# Pairing a minibinder with a strand of YneP

The starting design is a 93-residue minibinder that lies against an exposed β-strand of its target, the putative acyl-CoA thioesterase YneP from Bacteroidota. All structures and binding effects here are computed rather than measured, and they may be mistaken.

Target sequence: MFQSEVQVRVRYSETDQMGYVYYGNFAAYYEVARTETFRNLGINYKELEKAGVMMPVLELRCKYIRPARYDDLLTVKVLVPNKPHGTRIKFEYEVFNEAKELLNIGETTLVFVDMRSGKPTAIPESLVSLLEGYY

Starting binder: GRPRRLRAIEMEMHREGNDINITLTLLDLDTGEEYDMYIRVHFLSDDESDEEALADIYIEFDGRTYYARVTNAEAKRFLKRNHGDFDVYFYYR

In silico complex, binder last:
Amino acid sequence: MFQSEVQVRVRYSETDQMGYVYYGNFAAYYEVARTETFRNLGINYKELEKAGVMMPVLELRCKYIRPARYDDLLTVKVLVPNKPHGTRIKFEYEVFNEAKELLNIGETTLVFVDMRSGKPTAIPESLVSLLEGYY
Amino acid sequence: GRPRRLRAIEMEMHREGNDINITLTLLDLDTGEEYDMYIRVHFLSDDESDEEALADIYIEFDGRTYYARVTNAEAKRFLKRNHGDFDVYFYYR
């Protein structure tokens, strides 16, 4: 299966007055991680948008196991366990602190949408080809 | 009563039509009880990119219902917020 990692430093603005990361900020960490993963594969979200394709998040699920705190250096692991097919791609995430404790597990389902019609469209063949060797 | 200390332990979100539906499972840090919070954001216009168009935010928690009509810009910030400025962002603090 395909896997990738990025590191994200928790900023003060992302935490509550106790220094814990607000629950919604993990979705942003997932976005950073998958965006960087696509960039490293040679797929740029901005170029897809210029070509008239959007990738909204259709579904998101997140489990919060341990809190993340201000100034933690998080490792966000991105997984694509199954070769994507059709109009959707599912990402899974695992978030660790520097002590390698699991803080958070998530998943997102993104749908490729033709901006002109507003309807789902097929996953770009270039993306499918790039992922093929990991399955 | 006194303010509750709640921590989100699970979140699910899905889109359906012009709706974004969110379910949060919240843990009361003092009692260990779990609560569900349901949030629905309904975009009145099919064009979510129109920042001045309107959306409805509907929240159900602990037997109570909360409602706000906002702009799409405000709704998008609510959906992506960390420590937000929206009047309807009330279960933090």
């Amino acid at each position: 299966m395909f896997q990738s990692e990025v590191q994200v430093r928790v900023r003060y603005s992302e935490t509550d007055q106790m220094g814990y990361v607000y629950y919604g900020n993990f979705a942003a960490y997932y976005e950073v991680a998958r965006t960087e993963t696509f960039r490293n594969l040679g797929i740029n979200y901005k170029e897809l948008e210029k070509a008239g394709v959007m990738m909204p998040v259709l579904e998101l699920r997140c489990k919060y196991i341990r809190p993340a705190r201000y100034d933690d250096l998080l490792t966000v692991k991105v997984l694509v366990p199954n070769k994507p097919h059709g109009t959707r791609i599912k990402f899974e995430y695992e978030v660790f602190n520097e002590a390698k404790e699991l803080l958070n597990i998530g998943e997102t389902t993104l749908v490729f949408v033709d901006m002109r019609s507003g309807k789902p469209t097929a996953i770009p063949e270039s993306l499918v080809s790039l992922l093929e060797g990991y399955y | 009563g006194r303010p509750r200390r709640l921590r989100a332990i699970e979140m699910e979100m899905h889109r359906e039509g012009n709706d974004i539906n969110i379910t949060l499972t919240l843990l009361d840090l003092d009692t260990g009880e779990e609560y569900d919070m349901y949030i629905r954001v309904h975009f009145l216009s099919d064009d979510e990119s129109d920042e001045e168009a309107l959306a409805d935010i509907y929240i159900e928690f602990d037997g109570r219902t909360y409602y706000a009509r906002v702009t799409n810009a405000e709704a998008k910030r609510f959906l992506k917020r960390n420590h937000g400025d929206f009047d309807v962002y009330f279960y933090y603090r």

In the binder's first strand, Ile9, Met11, Met13 and Arg15 form backbone hydrogen bonds with target Tyr64, Cys62, Leu60 and Leu58, respectively. Binder Ala8, Met11 and Leu24 gather around target Tyr23 on a nearby helix, while binder Glu12 and His14 meet the target's charged Arg61 and Glu59.

Each variant is compared with the parent sequence, the best design so far, and its substitutions are kept only if predicted binding improves. Substitutions always refer to the binder.

## 1. Glu10Ala, Met11Gln and Arg81Pro

In the first strand, Glu10 grazes target Cys62, Lys63 and Tyr64, and Met11 rests against target Tyr23, Leu60 and Cys62. Arg81, in the binder's helix, makes no lasting contact.

The combination is predicted to be unfavorable for binding YneP. No reliable bound arrangement emerges. A polar glutamine may suit the hydrophobic patch poorly, and proline may disturb the helix.

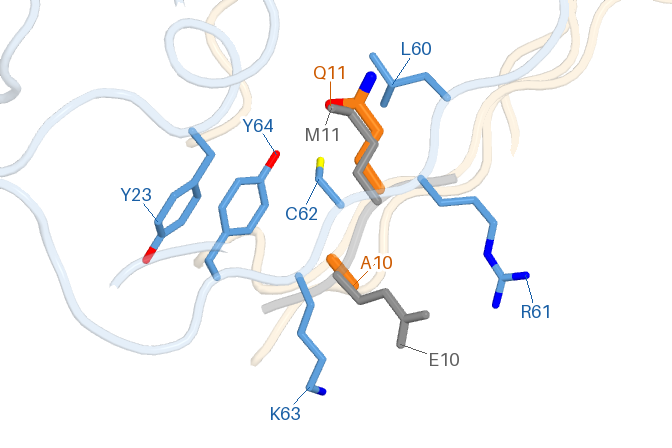
Met11Gln and Glu10Ala near target Tyr23, Leu60 and Cys62, with old side chains in gray, new ones in orange and target residues in blue. Dashes in these pictures mark polar contacts in a single prediction; the description keeps to bonds found in a majority of the models.

## 2. Asn82His

Asn82 sits in the binder's helix without consistently reaching the target. With histidine there, the modelled interaction is essentially undisturbed. His82 hydrogen-bonds to target Tyr23 through its backbone, which apparently adds little.

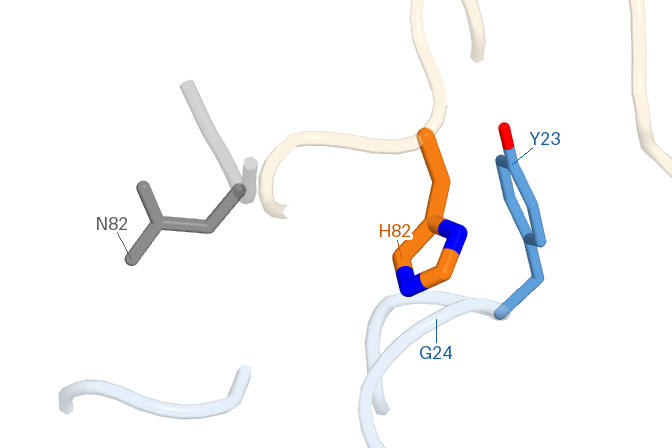
Asn82His near target Tyr23 and Gly24, with the old binder laid onto the new pose.

## 3. Ile9Val

Ile9 pairs its backbone with target Tyr64. For the Ile9Val variant, predicted affinity holds steady. Valine keeps that hydrogen bond, and both β-branched residues suit a strand, so the missing carbon probably matters little.

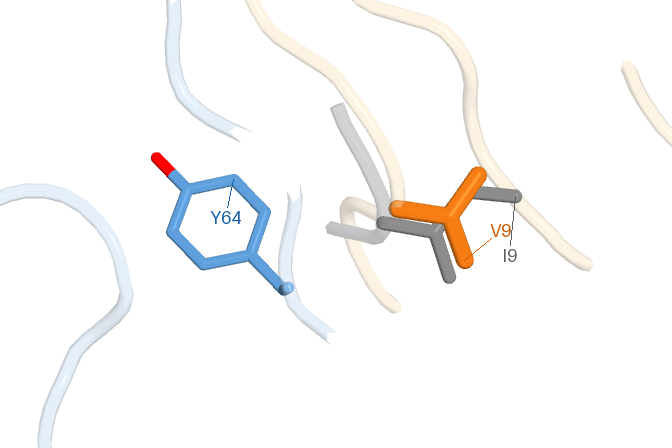
Ile9Val beside target Tyr64.

## 4. Ile9Val and Met13Glu

The valine substitution opposite target Tyr64 now accompanies a change at Met13, which lies against target Val57, Glu59 and Leu60.

In our computational screen, the pair is predicted to weaken binding. The binder's placement becomes uncertain. Since Ile9Val alone is neutral, Met13Glu is the likely cause: it would put a negative charge beside hydrophobic residues and the target's acidic Glu59.

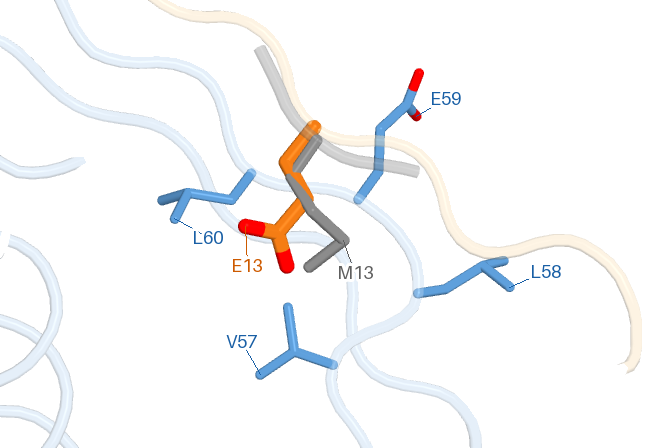
Met13Glu beside target Val57, Glu59 and Leu60.

## 5. Glu12Arg and His14Phe

Glu12 forms a salt bridge with target Arg61, and His14 leans on target Glu59. Together, the substitutions have no appreciable effect on predicted binding.

The binder shifts, with Arg12 bridging to target Glu59 and Phe14 resting on the same residue. Binder Glu10 takes over the bridge to Arg61, and binder His83 meets target Gly24. One set of charge pairs seems to replace another.

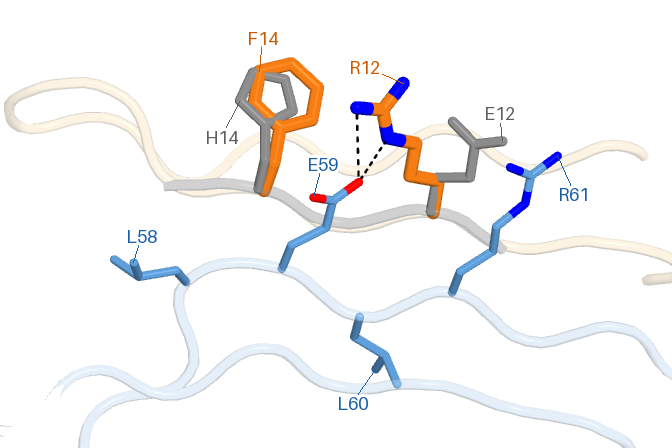
Glu12Arg and His14Phe opposite target Glu59 and Arg61.

## 6. Tyr92Phe

Tyr92, in the binder's C-terminal loop, has no regular partner on the target. Removing its hydroxyl leaves the computed interaction much as it was. Although the pose moves, Phe92 also finds no partner, which may explain the indifference.

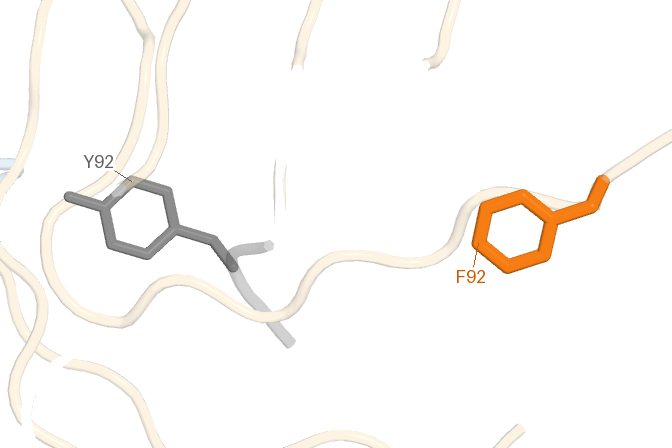
Tyr92Phe, with the old binder laid onto the new pose and no target residue near enough to draw.

## 7. Met11Glu and Asn82Arg

Met11 covers target Tyr23, Leu60 and Cys62, whereas helical Asn82 has no stable contact. For this variant, predicted affinity declines.

There is no dependable model of the complex. Burying a carboxylate in methionine's place is plausibly costly, though Asn82Arg may contribute.

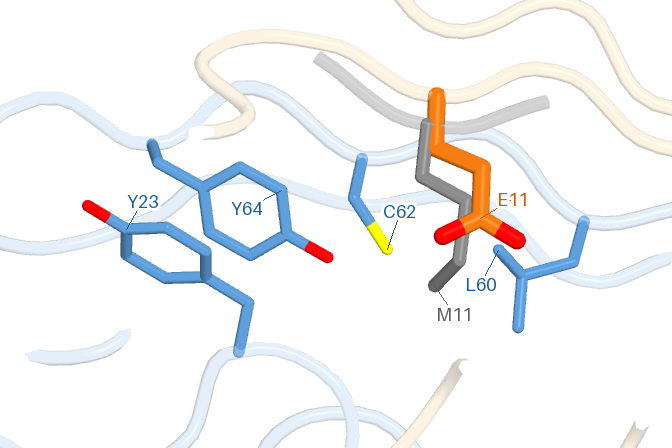
Met11Glu among target Tyr23, Leu60, Cys62 and Tyr64.

## 8. Glu10Asp and Met11Arg

Glu10, which skims target Cys62 through Tyr64, is shortened, and Met11 gives way to a positive residue at the hydrophobic patch. The screen predicts much weaker binding.

The binder finds no convincing position. Glutamine, glutamate and arginine at position 11 all accompany losses, suggesting a need for a nonpolar side chain, although none is tested alone.

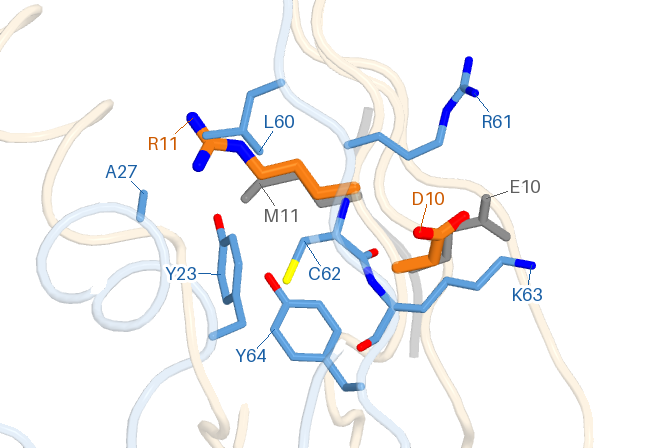
Met11Arg and Glu10Asp near target Tyr23, Leu60 and Cys62, with the variant laid onto the earlier pose.

## 9. Glu12Arg, His14Arg and Leu26Phe

Glu12 and His14 face target Arg61 and Glu59, while Leu26, in the second strand, makes no persistent contact. These substitutions are predicted to be favorable, and all enter the parent sequence.

Arg14 forms a salt bridge with target Glu59, Arg12 lies against target Arg61 despite their like charges, and Phe26 just reaches target Tyr23. Since Glu12Arg also appears in the neutral variant 5, the new bridge or the aromatic ring is the likelier source of the gain.

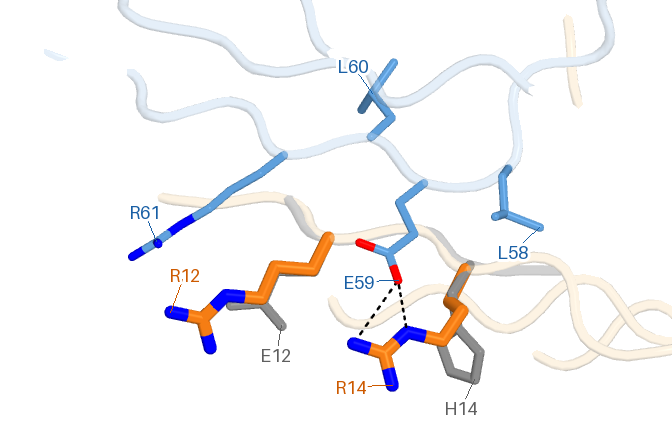
Glu12Arg and His14Arg opposite target Glu59 and Arg61.

## 10. Met13Ala and Asp85Leu

Met13 contacts target Val57, Glu59 and Leu60, and Asp85, in the loop after the helix, has no steady partner. Due to these substitutions, the modelled interaction is reinforced, and both are carried forward.

Ala13 retains only the backbone bond to target Leu60, but Leu85 now packs against that leucine. The binder shifts, bringing its His83 onto target Tyr23. The new packing may outweigh what methionine supplied.

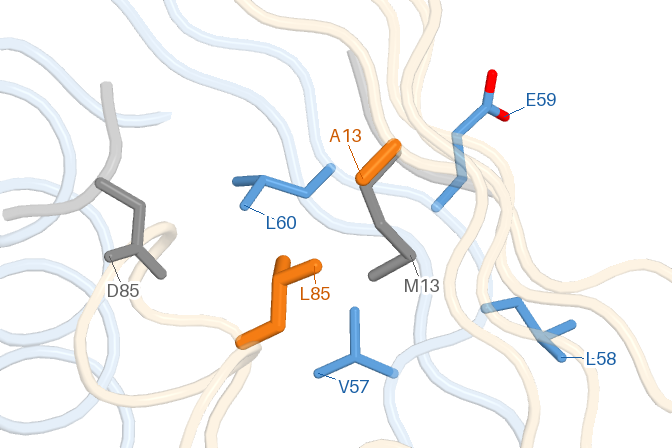
Met13Ala and Asp85Leu around target Val57 through Leu60.

## 11. Ala13His, Asn82Asp and Tyr91Thr

In the current parent sequence, the backbones of Ala13 and Asn82 bond to target Leu60 and Tyr23, respectively, and loop residue Tyr91 brushes target Val113. For this variant, expected affinity falls sharply.

No trustworthy pose remains. Histidine might crowd the space now shared with binder Leu85, but the three effects cannot be separated.

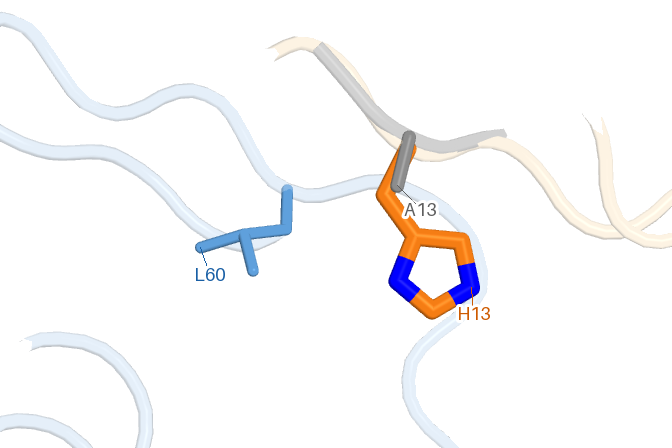
Ala13His beside target Leu60.

## 12. Ala8Phe and Arg93Leu

Ala8, in the first strand, fits against target Tyr23 and Tyr64, and terminal Arg93 shares a backbone hydrogen bond with target Gly118. Our screen predicts that the pair weakens binding.

Phe8 still touches both tyrosines, but the binder moves: its Met11 loses them, and its Leu24 leaves Tyr23. Leu93 has no lasting contact. The bulky ring may wedge its neighbors away, and the released terminus may add to the cost.

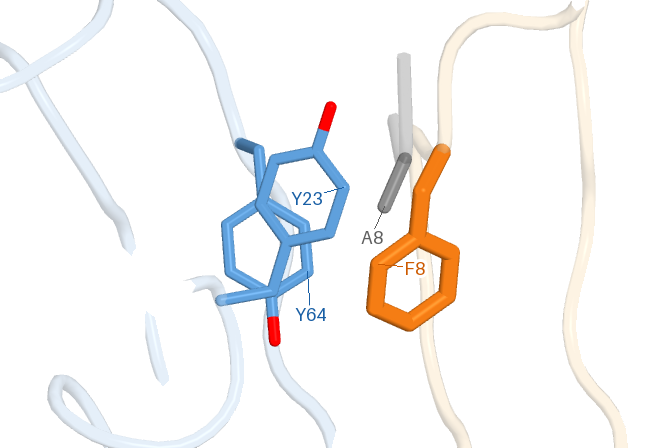
Ala8Phe against target Tyr23 and Tyr64.

## 13. Ile9Asp and Phe86Ser

Ile9 offers only its backbone bond to target Tyr64, and loop residue Phe86 has no consistent contact. The computed effect on binding is favorable, so both substitutions join the parent sequence.

Asp9 keeps the backbone bond and adds a salt bridge to target Lys63. Ser86 lightly meets target Glu31, and the backbone of binder Asn82 bonds to target Tyr22. Either substitution could account for the gain.

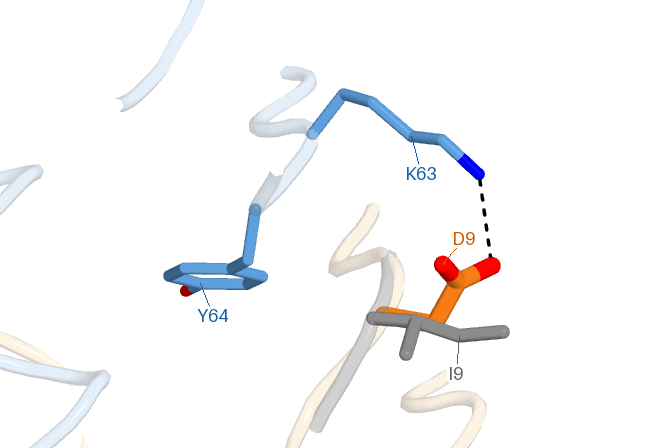
Ile9Asp beside target Lys63 and Tyr64.

## 14. Met11Arg and Tyr89Asp

Met11 now rests on target Tyr64 while pairing with Cys62. Loop residue Tyr89 lies against target Glu31 and Val57 and hydrogen-bonds to the backbones of Ala27 and Val57.

With these substitutions, the predicted interaction is severely undermined. The complex has no well-defined arrangement. Arginine again puts charge in the hydrophobic patch, while aspartate removes an aromatic ring and may repel target Glu31.

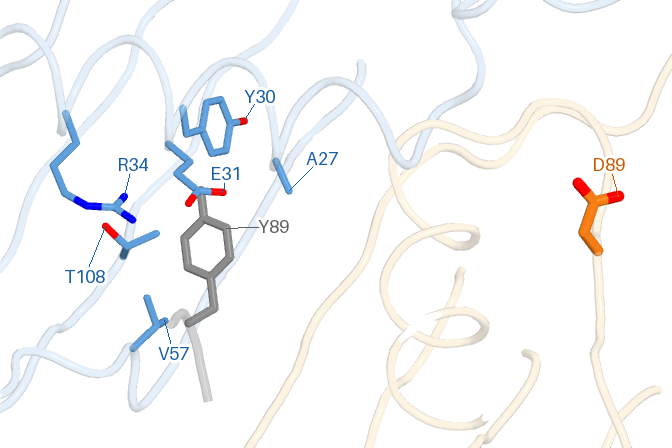
Tyr89Asp near target Ala27, Glu31 and Val57, with the variant laid onto the earlier pose.

## 15. Arg12Leu and Val88Tyr

Arg12 sits against the like-charged target Arg61, and loop residue Val88 pairs its backbone with target Val57. Predicted affinity for this variant stays about level.

Leu12 contacts target Glu59 and Arg61 without repulsion, but Tyr88 only grazes Val57. Binder Asn82 loses target Tyr22, and binder Tyr92 loses target Val111 and Pro120. Gains and losses may cancel.

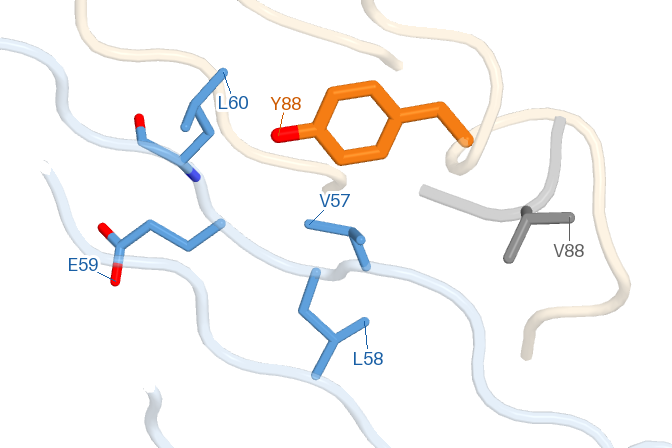
Val88Tyr near target Val57 through Leu60, with the old binder laid onto the new pose.

## 16. Asp9Ile and His83Phe

Asp9 bridges to target Lys63, and helical His83 rests on target Tyr23. In the screen, the pair is predicted to leave binding roughly unchanged.

Ile9 keeps the backbone bond to target Tyr64, and Phe83 stays on Tyr23. Binder Phe26, Asn82 and Tyr89 lose contacts with target Tyr23, Tyr22 and Val57, respectively, while binder Asp87 approaches target Glu31. The lost salt bridge appears dispensable, unless another change compensates.

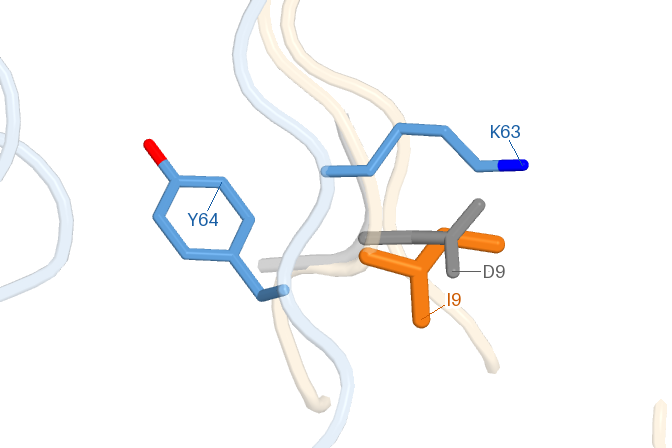
Asp9Ile beside target Lys63 and Tyr64.

## 17. Ala13Met

Ala13 holds target Leu60 through its backbone alone. Restoring methionine is predicted to be favorable, and it is kept.

Met13 again covers target Val57, Glu59 and Leu60. Binder Arg15 settles on target Leu58, and binder Asp87 pairs with the Val57 backbone, though binder Tyr89 and Tyr92 lose some packing. Better filling of this surface probably explains the gain, which suggests that variant 10 benefits from Asp85Leu rather than from alanine.

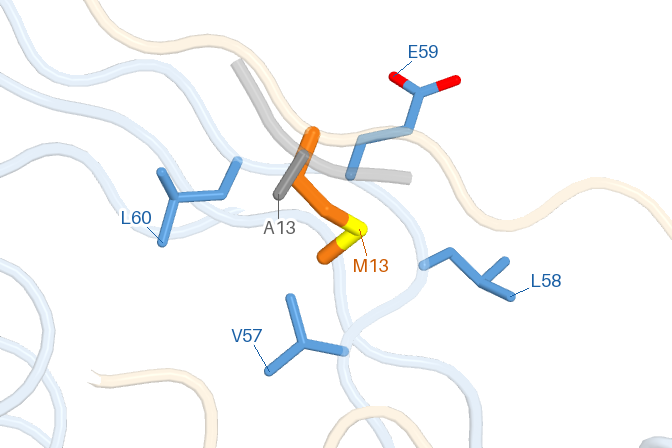
Ala13Met against target Val57, Glu59 and Leu60.

## 18. Asp9Leu

Asp9 has its salt bridge to target Lys63 and its backbone bond to Tyr64. Due to Asp9Leu, the computed interaction is reinforced, and leucine enters the parent sequence.

Leu9 keeps only the backbone bond. Farther away, binder Phe90 and Arg93 gain contacts with target Met54 and Met115, respectively. The local contacts do not explain the improvement.

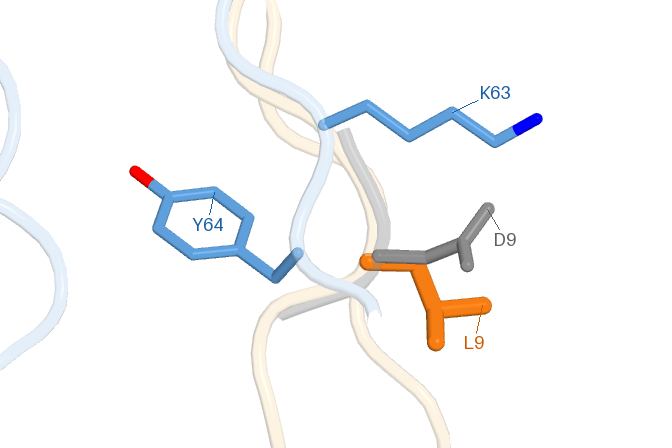
Asp9Leu beside target Lys63 and Tyr64.

## What YneP wants from a binder

Variant 18 ranks highest, with predicted binding far better than the start and a confidently modelled interface. It carries Ile9Leu, Glu12Arg, His14Arg, Leu26Phe, Asp85Leu and Phe86Ser.

Final binder: GRPRRLRALEMRMRREGNDINITLTFLDLDTGEEYDMYIRVHFLSDDESDEEALADIYIEFDGRTYYARVTNAEAKRFLKRNHGLSDVYFYYR

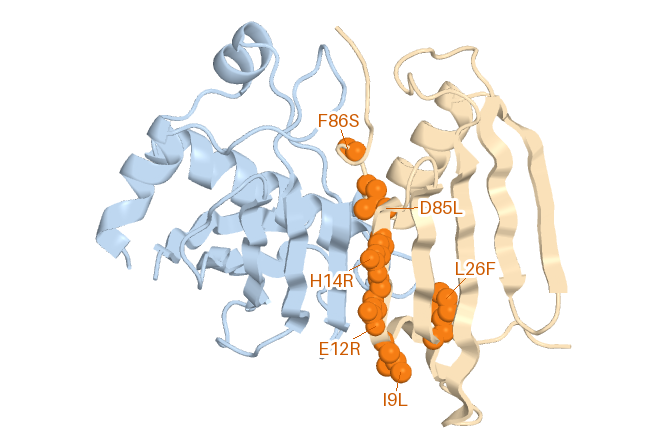
The whole final complex, with the target in pale blue, the binder in pale orange and side chains that differ from the start as orange spheres.

The predictions favor a binder strand whose positions 9, 11, 13 and 15 pair with the target backbone from Tyr64 to Leu58. They favor methionine at 11 and 13 to cover the adjoining hydrophobic surface, and probably a small residue at 8. Leucine outranks aspartate at 9, arginine at 14 complements target Glu59, and position 12 appears tolerant.

Around this strand, the preferred model surrounds target Tyr23 with binder Ala8, Met11, Leu24, Phe26 and His83. The C-terminal loop extends the interface, with Asp87 bridging to target Arg34 and the aromatic Phe90 and Tyr91 resting on target Met54.

The predictions argue against polar or charged residues at 11 and 13 and, more tentatively, against bulk at 8 or an acid at 89. These warnings all come from combined substitutions, and are best supported at 11 and 13.